# Tuning a helical minibinder against 8-oxo-dGTP diphosphatase

The starting design is a 90-residue minibinder that lays its second and third helices against 8-oxo-dGTP diphosphatase, mostly over loops. All structures and binding outcomes here are computed, and none comes from an assay.

Target: MISKTKIQNFNKKFDVVSVFIEHEGKILLMHRQDHKPQGNTWAMLAGKVDKGDKDLIDALVREVKEEIGLMIKKEDCRYFDGYYSRYPEFDYIYHVYHLLLKEKPVINLNLKEHKDMKWITPKDALKLNLIPDEDKCIKWFYNID

Starting design: GAKEKKKALKEILKKAKKIAKELEKLLKKVKKETKDVKHMRQSVGNFKKVTLPHVKKVIREDSSEDDIDDAYDDVEETILIFLAYIQELQ

Predicted structure:
């Protein structure tokens, strides 16, 4: 279950950072390796905040570098919102950032977790086999439907 | 060591297989084919056809401790996902 508003008795165990990396009206989506959990689905670049991260934006910078080899500037990232997620055994907050790029970046995809990537409009992204709730995040950010 | 990590991986994989079987039984009873139900079926299918063989290969081969740890984390995450699906269907 994902919610824009805080869930009662929320017991946060960790944070996840994610980012809409946008260039000329298209966003970058990541295609999960077949053997990974939720394998063969598409999602935004995202990752769990580790104990060594100073804050959410440091975690995002680390994840973007690890997954696509791109060094991003903290001041270029806009925090959009945090969504409350509840699983039977734990809760977490899914944080959404936006990074609008003026030039198309050179990407070095980390093949350990993802097998492919795609630049796609938000509307066409909704037609992909997305990880659960990713369609809601795209619709909320881009005001679709 | 690697031997002990493989033993733990074998045990958690056994748990995942049992939970996947339970989820599959619940999915067979679902009459209305929503987008969420289709995704759950795809997830169980992917586990059986791709994830399970991959983890068995990690167990069978002379895999690094990092590869064994990664497989363990993947199976653990799969269990959590499938338990959430079971709860949603009940």
């Amino acid at each position: 279950m994902i919610s824009k508003t805080k869930i009662q008795n929320f017991n946060k165990k960790f944070d996840v950072v994610s980012v809409f990396i946008e260039h000329e009206g298209k966003i970058l989506l990541m295609h999960r390796q077949d053997h990974k959990p939720q394998g063969n689905t598409w999602a935004m670049l995202a990752g769990k905040v580790d104990k060594g991260d100073k804050d959410l934006i440091d975690a995002l910078v680390r994840e973007v570098k690890e997954e696509i080899g791109l060094m991003i500037k903290k001041e270029d990232c806009r925090y959009f919102d945090g969504y409350y997620s509840r699983y039977p055994e734990f809760d977490y907050i899914y944080h959404v950032y936006h990074l609008l790029l003026k030039e198309k970046p050179v990407i070095n995809l980390n093949l350990k977790e993802h097998k492919d990537m795609k630049w796609i409009t938000p509307k066409d992204a909704l037609k992909l086999n997305l990880i659960p709730d990713e369609d809601k995040c795209i619709k909320w950010f881009y005001n679709i439907d | 060591g690697a031997k002990e990590k493989k033993k733990a991986l074998k045990e958690i994989l056994k748990k995942a297989k049992k939970i996947a079987k339970e989820l599959e039984k619940l999915l067979k009873k679902v009459k209305k084919e929503t987008k969420d139900v289709k995704h759950m079926r795809q997830s169980v299918g992917n586990f059986k056809k791709v994830t399970l063989p991959h983890v068995k290969k990690v167990i069978r081969e002379d895999s690094s401790e990092d590869d064994i740890d990664d497989a363990y984390d993947d199976v653990e995450e799969t269990i959590l996902i499938f338990l959430a699906y079971i709860q949603e269907l009940q």

Both helices meet the target loop running from Asp34 to Gly39. On helix 2, binder His39 and Ser43 hydrogen-bond to target Gln38, while Val50 and His54 lean on target His35. On helix 3, binder Asp70 and Asp74 form salt bridges with target Lys112 and Lys36, and Leu80 and Ala84 touch target Phe90 and Pro88.

Each mutant is built on the working design, meaning the best so far, and compared with it. Mutated residues are always the binder's.

## 1. His39→Glu + Thr78→Arg

His39→Glu + Thr78→Arg, placed in the working design, shifts predicted binding very unfavorably. His39 bonds to target Gln38 and rests on target Pro132, whereas Thr78 only grazes target Pro37. The mutant has no reliable placement, so losing the histidine is a plausible cause, but an unproven one.

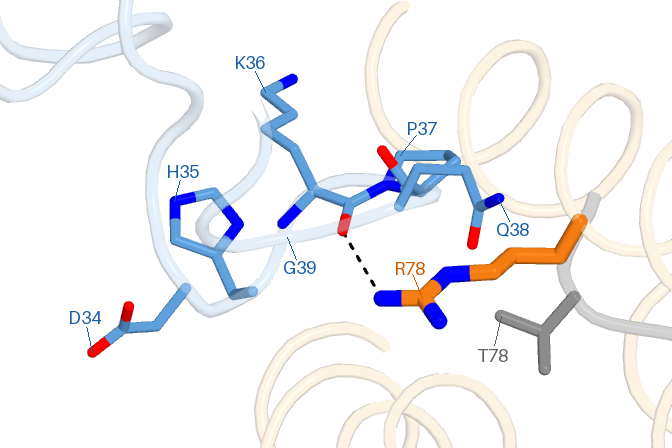
Thr78→Arg near target Asp34 through Gly39, with the old side chain gray, the new one orange and target residues blue. Only one of the repeated predictions is pictured each time, with dashes for its possible hydrogen bonds; the text counts only contacts that most of the models share.

## 2. His39→Ser + Ile81→Leu

Predicted binding strength for His39→Ser + Ile81→Leu seems far lower than for the working design. Both original residues touch target Gln38. Serine is much shorter than histidine and leucine branches differently from isoleucine, so either could loosen that fit, though the pose is too uncertain to tell.

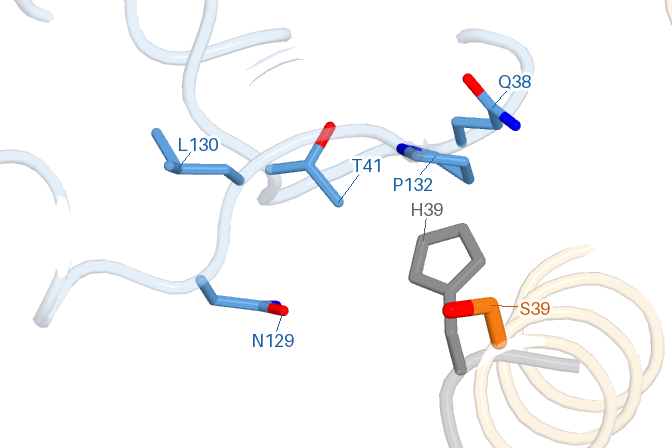
His39→Ser beside target Gln38, Thr41 and Pro132.

## 3. Glu77→Val + Leu80→Phe

Relative to the working design, Glu77→Val + Leu80→Phe gives an equivalent predicted binder. Valine keeps the contact with target Pro37, suggesting that position 77 needs no charge. Phe80 retains target Phe90 and reaches target Glu89, as does binder Leu83, without evident benefit.

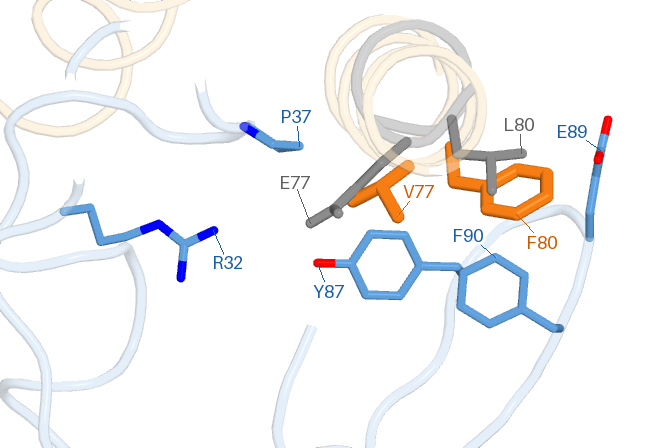
Leu80→Phe and Glu77→Val near target Pro37, Glu89 and Phe90.

## 4. Asp74→Tyr + Ala84→Ile

Predicted affinity for Asp74→Tyr + Ala84→Ile drops sharply, and the model cannot settle on a complex. Tyrosine cannot replace the salt bridge to target Lys36, and isoleucine may crowd target Pro88 where alanine fits. Either could be responsible.

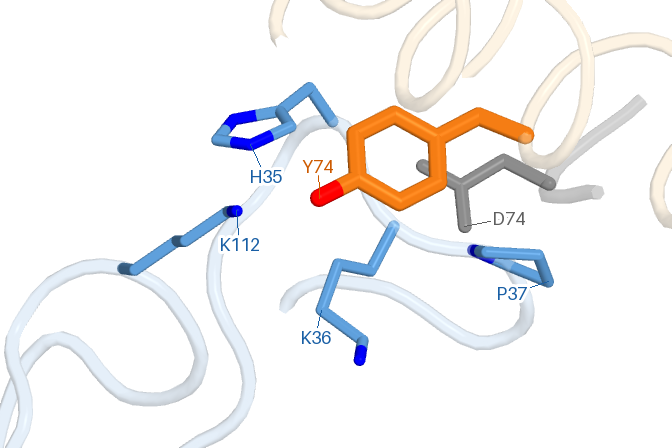
Asp74→Tyr beside target His35, Lys36, Pro37 and Lys112.

## 5. His54→Leu + Tyr85→Gln

Putting His54→Leu + Tyr85→Gln into the working design shifts modelled binding strongly for the worse. The mutations remove a ring lying against target His35 and a hydroxyl bonded to target Gln38. With no trustworthy pose, I can't say which loss matters more.

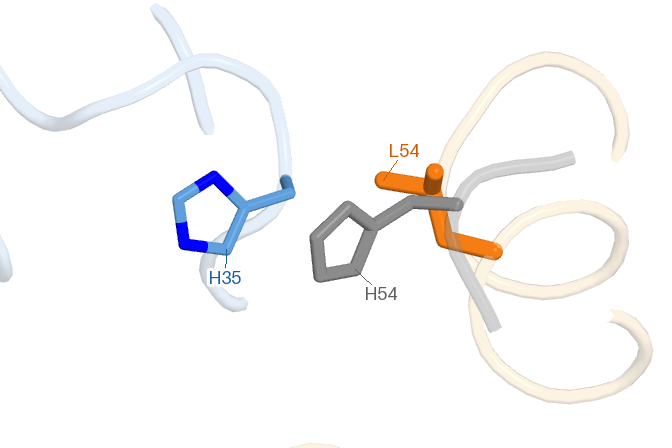
His54→Leu next to target His35.

## 6. Asp70→Leu + Asp74→Tyr

Computed binding for Asp70→Leu + Asp74→Tyr looks far weaker than for the working design. Neither replacement can form a salt bridge with target Lys112 or Lys36, and the docking becomes uncertain. Asp74→Tyr also appears in mutant 4, which suggests that this lysine-bearing patch prefers an acid opposite it.

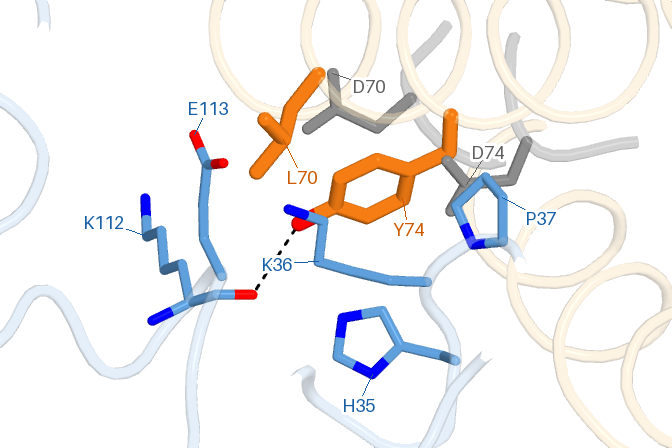
Asp74→Tyr and Asp70→Leu near target Lys36, Pro37 and Lys112.

## 7. Leu80→Pro + Leu83→Ile

Compared with the working design, Leu80→Pro + Leu83→Ile makes a much poorer predicted binder, with no dependable pose. Leu80 sits on target Phe90, while Leu83 merely brushes target Glu89. Proline lacks the backbone NH that a helix relies on, so distortion of helix 3 is my guess.

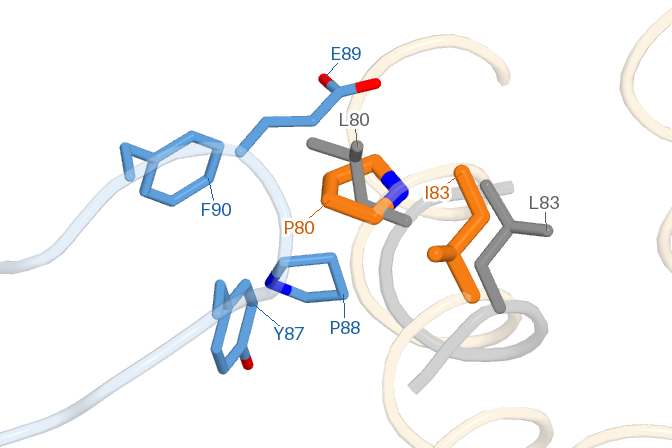
Leu80→Pro and Leu83→Ile opposite target Tyr87 through Phe90.

## 8. Gln42→Asn

Predicted affinity for Gln42→Asn stays about the same. Gln42 only skims target Asn129, and the shorter asparagine makes no lasting contact, so this helix 2 position appears peripheral.

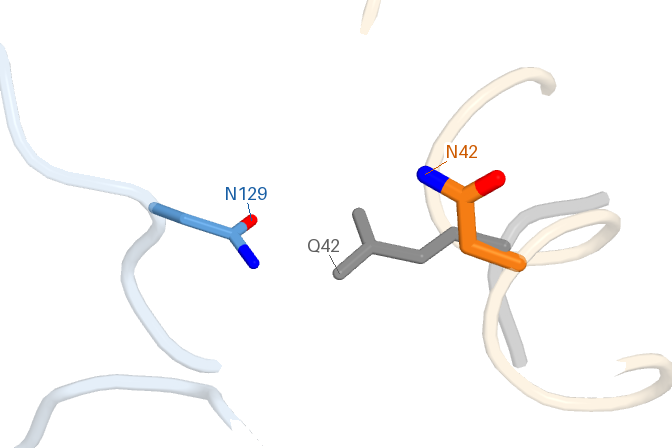
Gln42→Asn near target Asn129.

## 9. Thr51→Val + Glu77→Thr

Thr51→Val + Glu77→Thr leaves the working design's predicted binding about where it was. Valine trades a hydrogen bond to the backbone of target His35 for simple packing against that residue, and Thr77 still touches target Pro37. Shape may count for more than polarity at both sites.

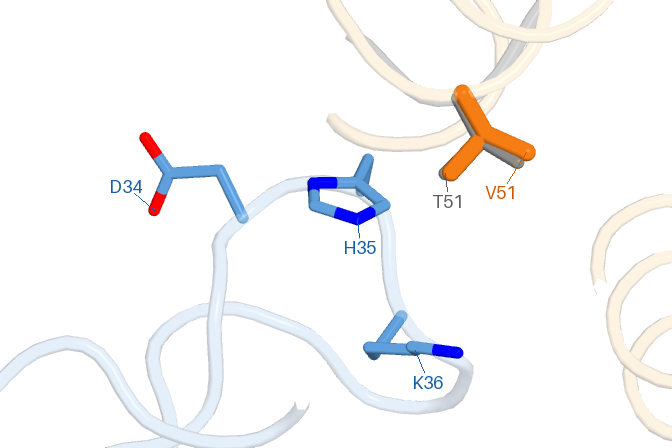
Thr51→Val beside target Asp34, His35 and Lys36.

## 10. Ser43→Leu

Modelled binding strength for Ser43→Leu seems level with the working design. Leucine lies against target Gln38 instead of bonding to it, and binder Tyr85 also loses its hydrogen bond there. The added packing may offset those losses.

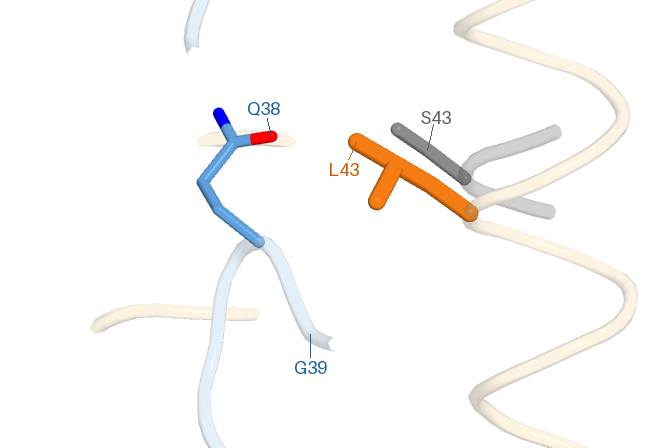
Ser43→Leu next to target Gln38 and Gly39.

## 11. His39→Leu + His54→Leu

Relative to the working design, His39→Leu + His54→Leu is expected to bind far more poorly. Leucine offers neither a hydrogen bond for target Gln38 nor a flat ring for target Pro132 or His35. No convincing complex emerges, as with the earlier changes at either histidine.

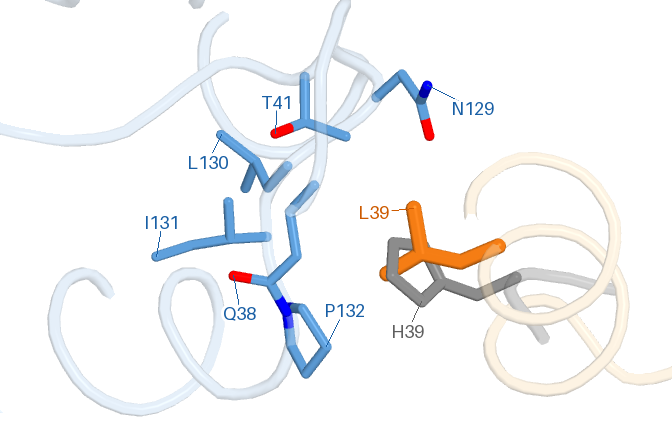
His39→Leu near target Gln38, Thr41 and Pro132.

## 12. Val50→Tyr

Predicted affinity for Val50→Tyr goes up, and this becomes the working design. Tyrosine touches the same target residues as valine, Asp34 and His35, while binder Gln87 slips off target Pro88. The contacts alone don't explain the gain, but a broad ring may cover the loop better.

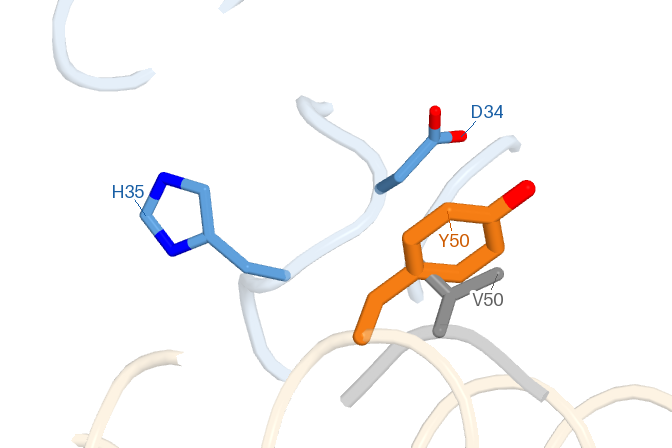
Val50→Tyr against target Asp34 and His35.

## 13. His39→Tyr + Ile81→Val

His39→Tyr + Ile81→Val, added to the working design, shifts predicted binding unfavorably. Tyr39 keeps target Pro132 and reaches target Thr41, but loses the hydrogen bond to target Gln38. The smaller Val81 still touches that glutamine, and binder Gln87 regains target Pro88. Unlike the other position 39 mutants, this one stays docked, hinting that a ring partly substitutes for histidine.

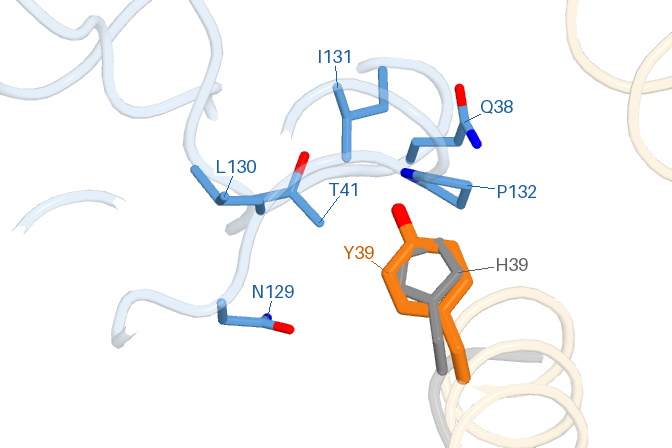
His39→Tyr among target Gln38, Thr41 and Pro132.

## 14. Asn46→Gln + Tyr50→Phe

Computed binding strength for Asn46→Gln + Tyr50→Phe seems higher than for the working design, so both mutations carry forward. Asn46 by now just rests on target Gly39. The longer glutamine keeps that contact and hydrogen-bonds to both the backbone and side chain of target Asp34. Phe50 preserves tyrosine's contacts, so the hydroxyl looks dispensable, though neither mutation is tested alone.

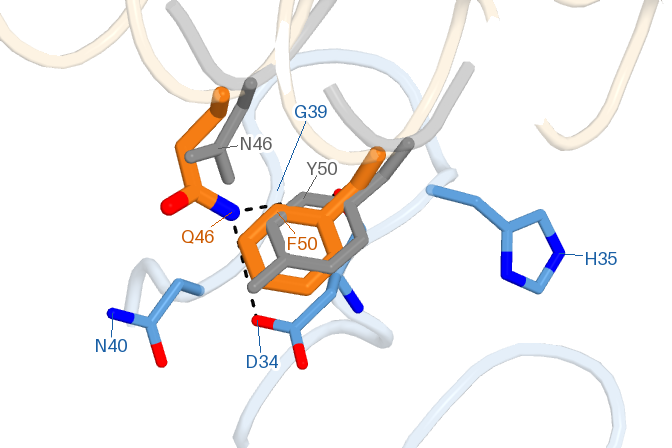
Asn46→Gln and Tyr50→Phe near target Asp34, His35 and Gly39.

## 15. Leu80→Glu + Glu88→Lys

Against the working design, Leu80→Glu + Glu88→Lys makes an equivalent predicted binder. Glu80 keeps target Phe90 and adds contact with target Glu89, but brings like charges close. Binder Ala84 loses touch with target Tyr87, and position 88 makes no persistent contact as either residue.

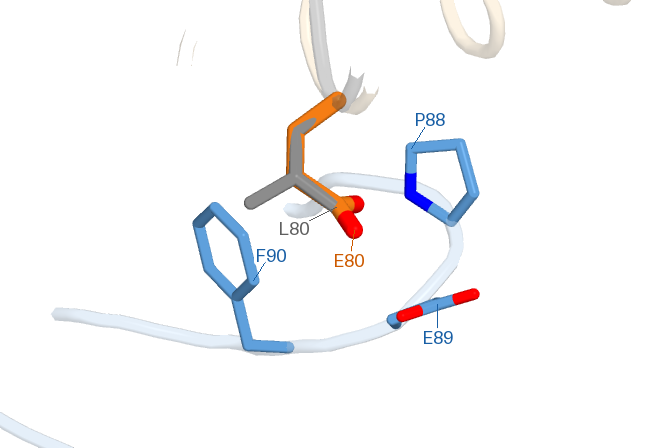
Leu80→Glu beside target Pro88, Glu89 and Phe90.

## 16. Ser43→Gln + Leu80→Glu

Predicted affinity for Ser43→Gln + Leu80→Glu goes up, and both mutations are kept. Ser43 at this stage hardly reaches target Gln38, whereas glutamine lies against it and hydrogen-bonds to the backbone of target Gln38 and Gly39. Glu80 still touches target Phe90 and now bonds to the backbone of target Glu89, despite their like charges. Mutant 15 points toward Gln43 as the likelier contributor, but Glu80 interacts differently here, so the credit stays shared.

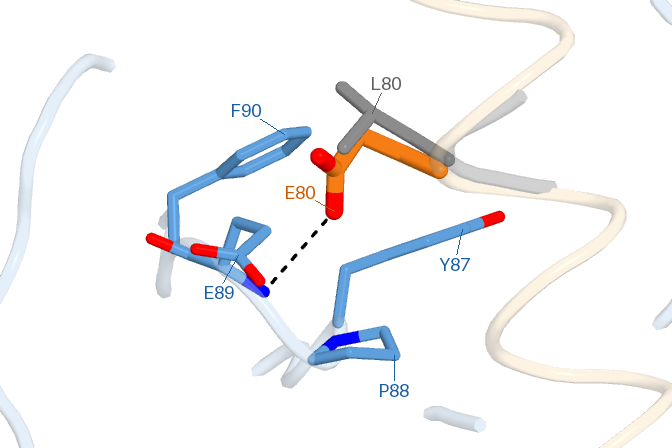
Leu80→Glu opposite target Tyr87 through Phe90.

## The final design

Mutant 16 is the best overall, carrying Ser43→Gln + Asn46→Gln + Val50→Phe + Leu80→Glu relative to the start. It is predicted to bind far better than the starting design, with a confidently modelled interface.

Final design: GAKEKKKALKEILKKAKKIAKELEKLLKKVKKETKDVKHMRQQVGQFKKFTLPHVKKVIREDSSEDDIDDAYDDVEETIEIFLAYIQELQ

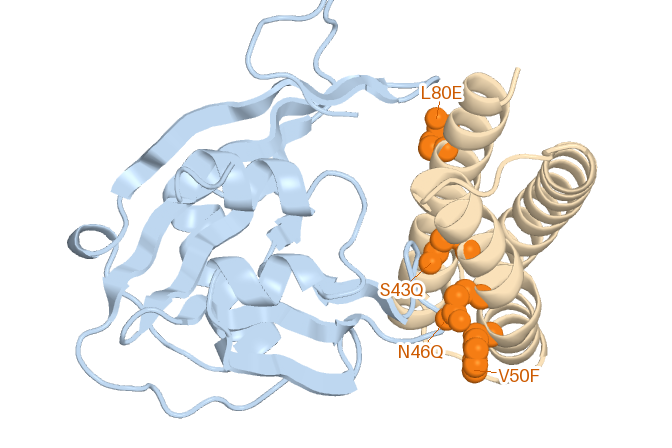
The final complex, with the target pale blue, the binder pale orange and side chains that differ from the start as orange spheres.

## What this target wants

The predictions favor close coverage of the target's Asp34 to Gly39 loop. On the binder, that means an aromatic ring at 50 against target Asp34 and His35, and glutamines at 43 and 46 long enough to hydrogen-bond to the loop's backbone.

They also favor keeping binder His39 at target Gln38 and Pro132, His54 at target His35, and acids at 70 and 74 facing target Lys112 and Lys36. Binder Ile81, Ala84 and Tyr85 are best left alone too, although all these positions were changed only in pairs.

Binder positions 42, 51, 77 and 88 look tolerant. Position 80 accepts leucine, phenylalanine or glutamate against target Phe90. The predictions argue against proline within helix 3, stripping the acids opposite the target's lysines, and replacing either interface histidine.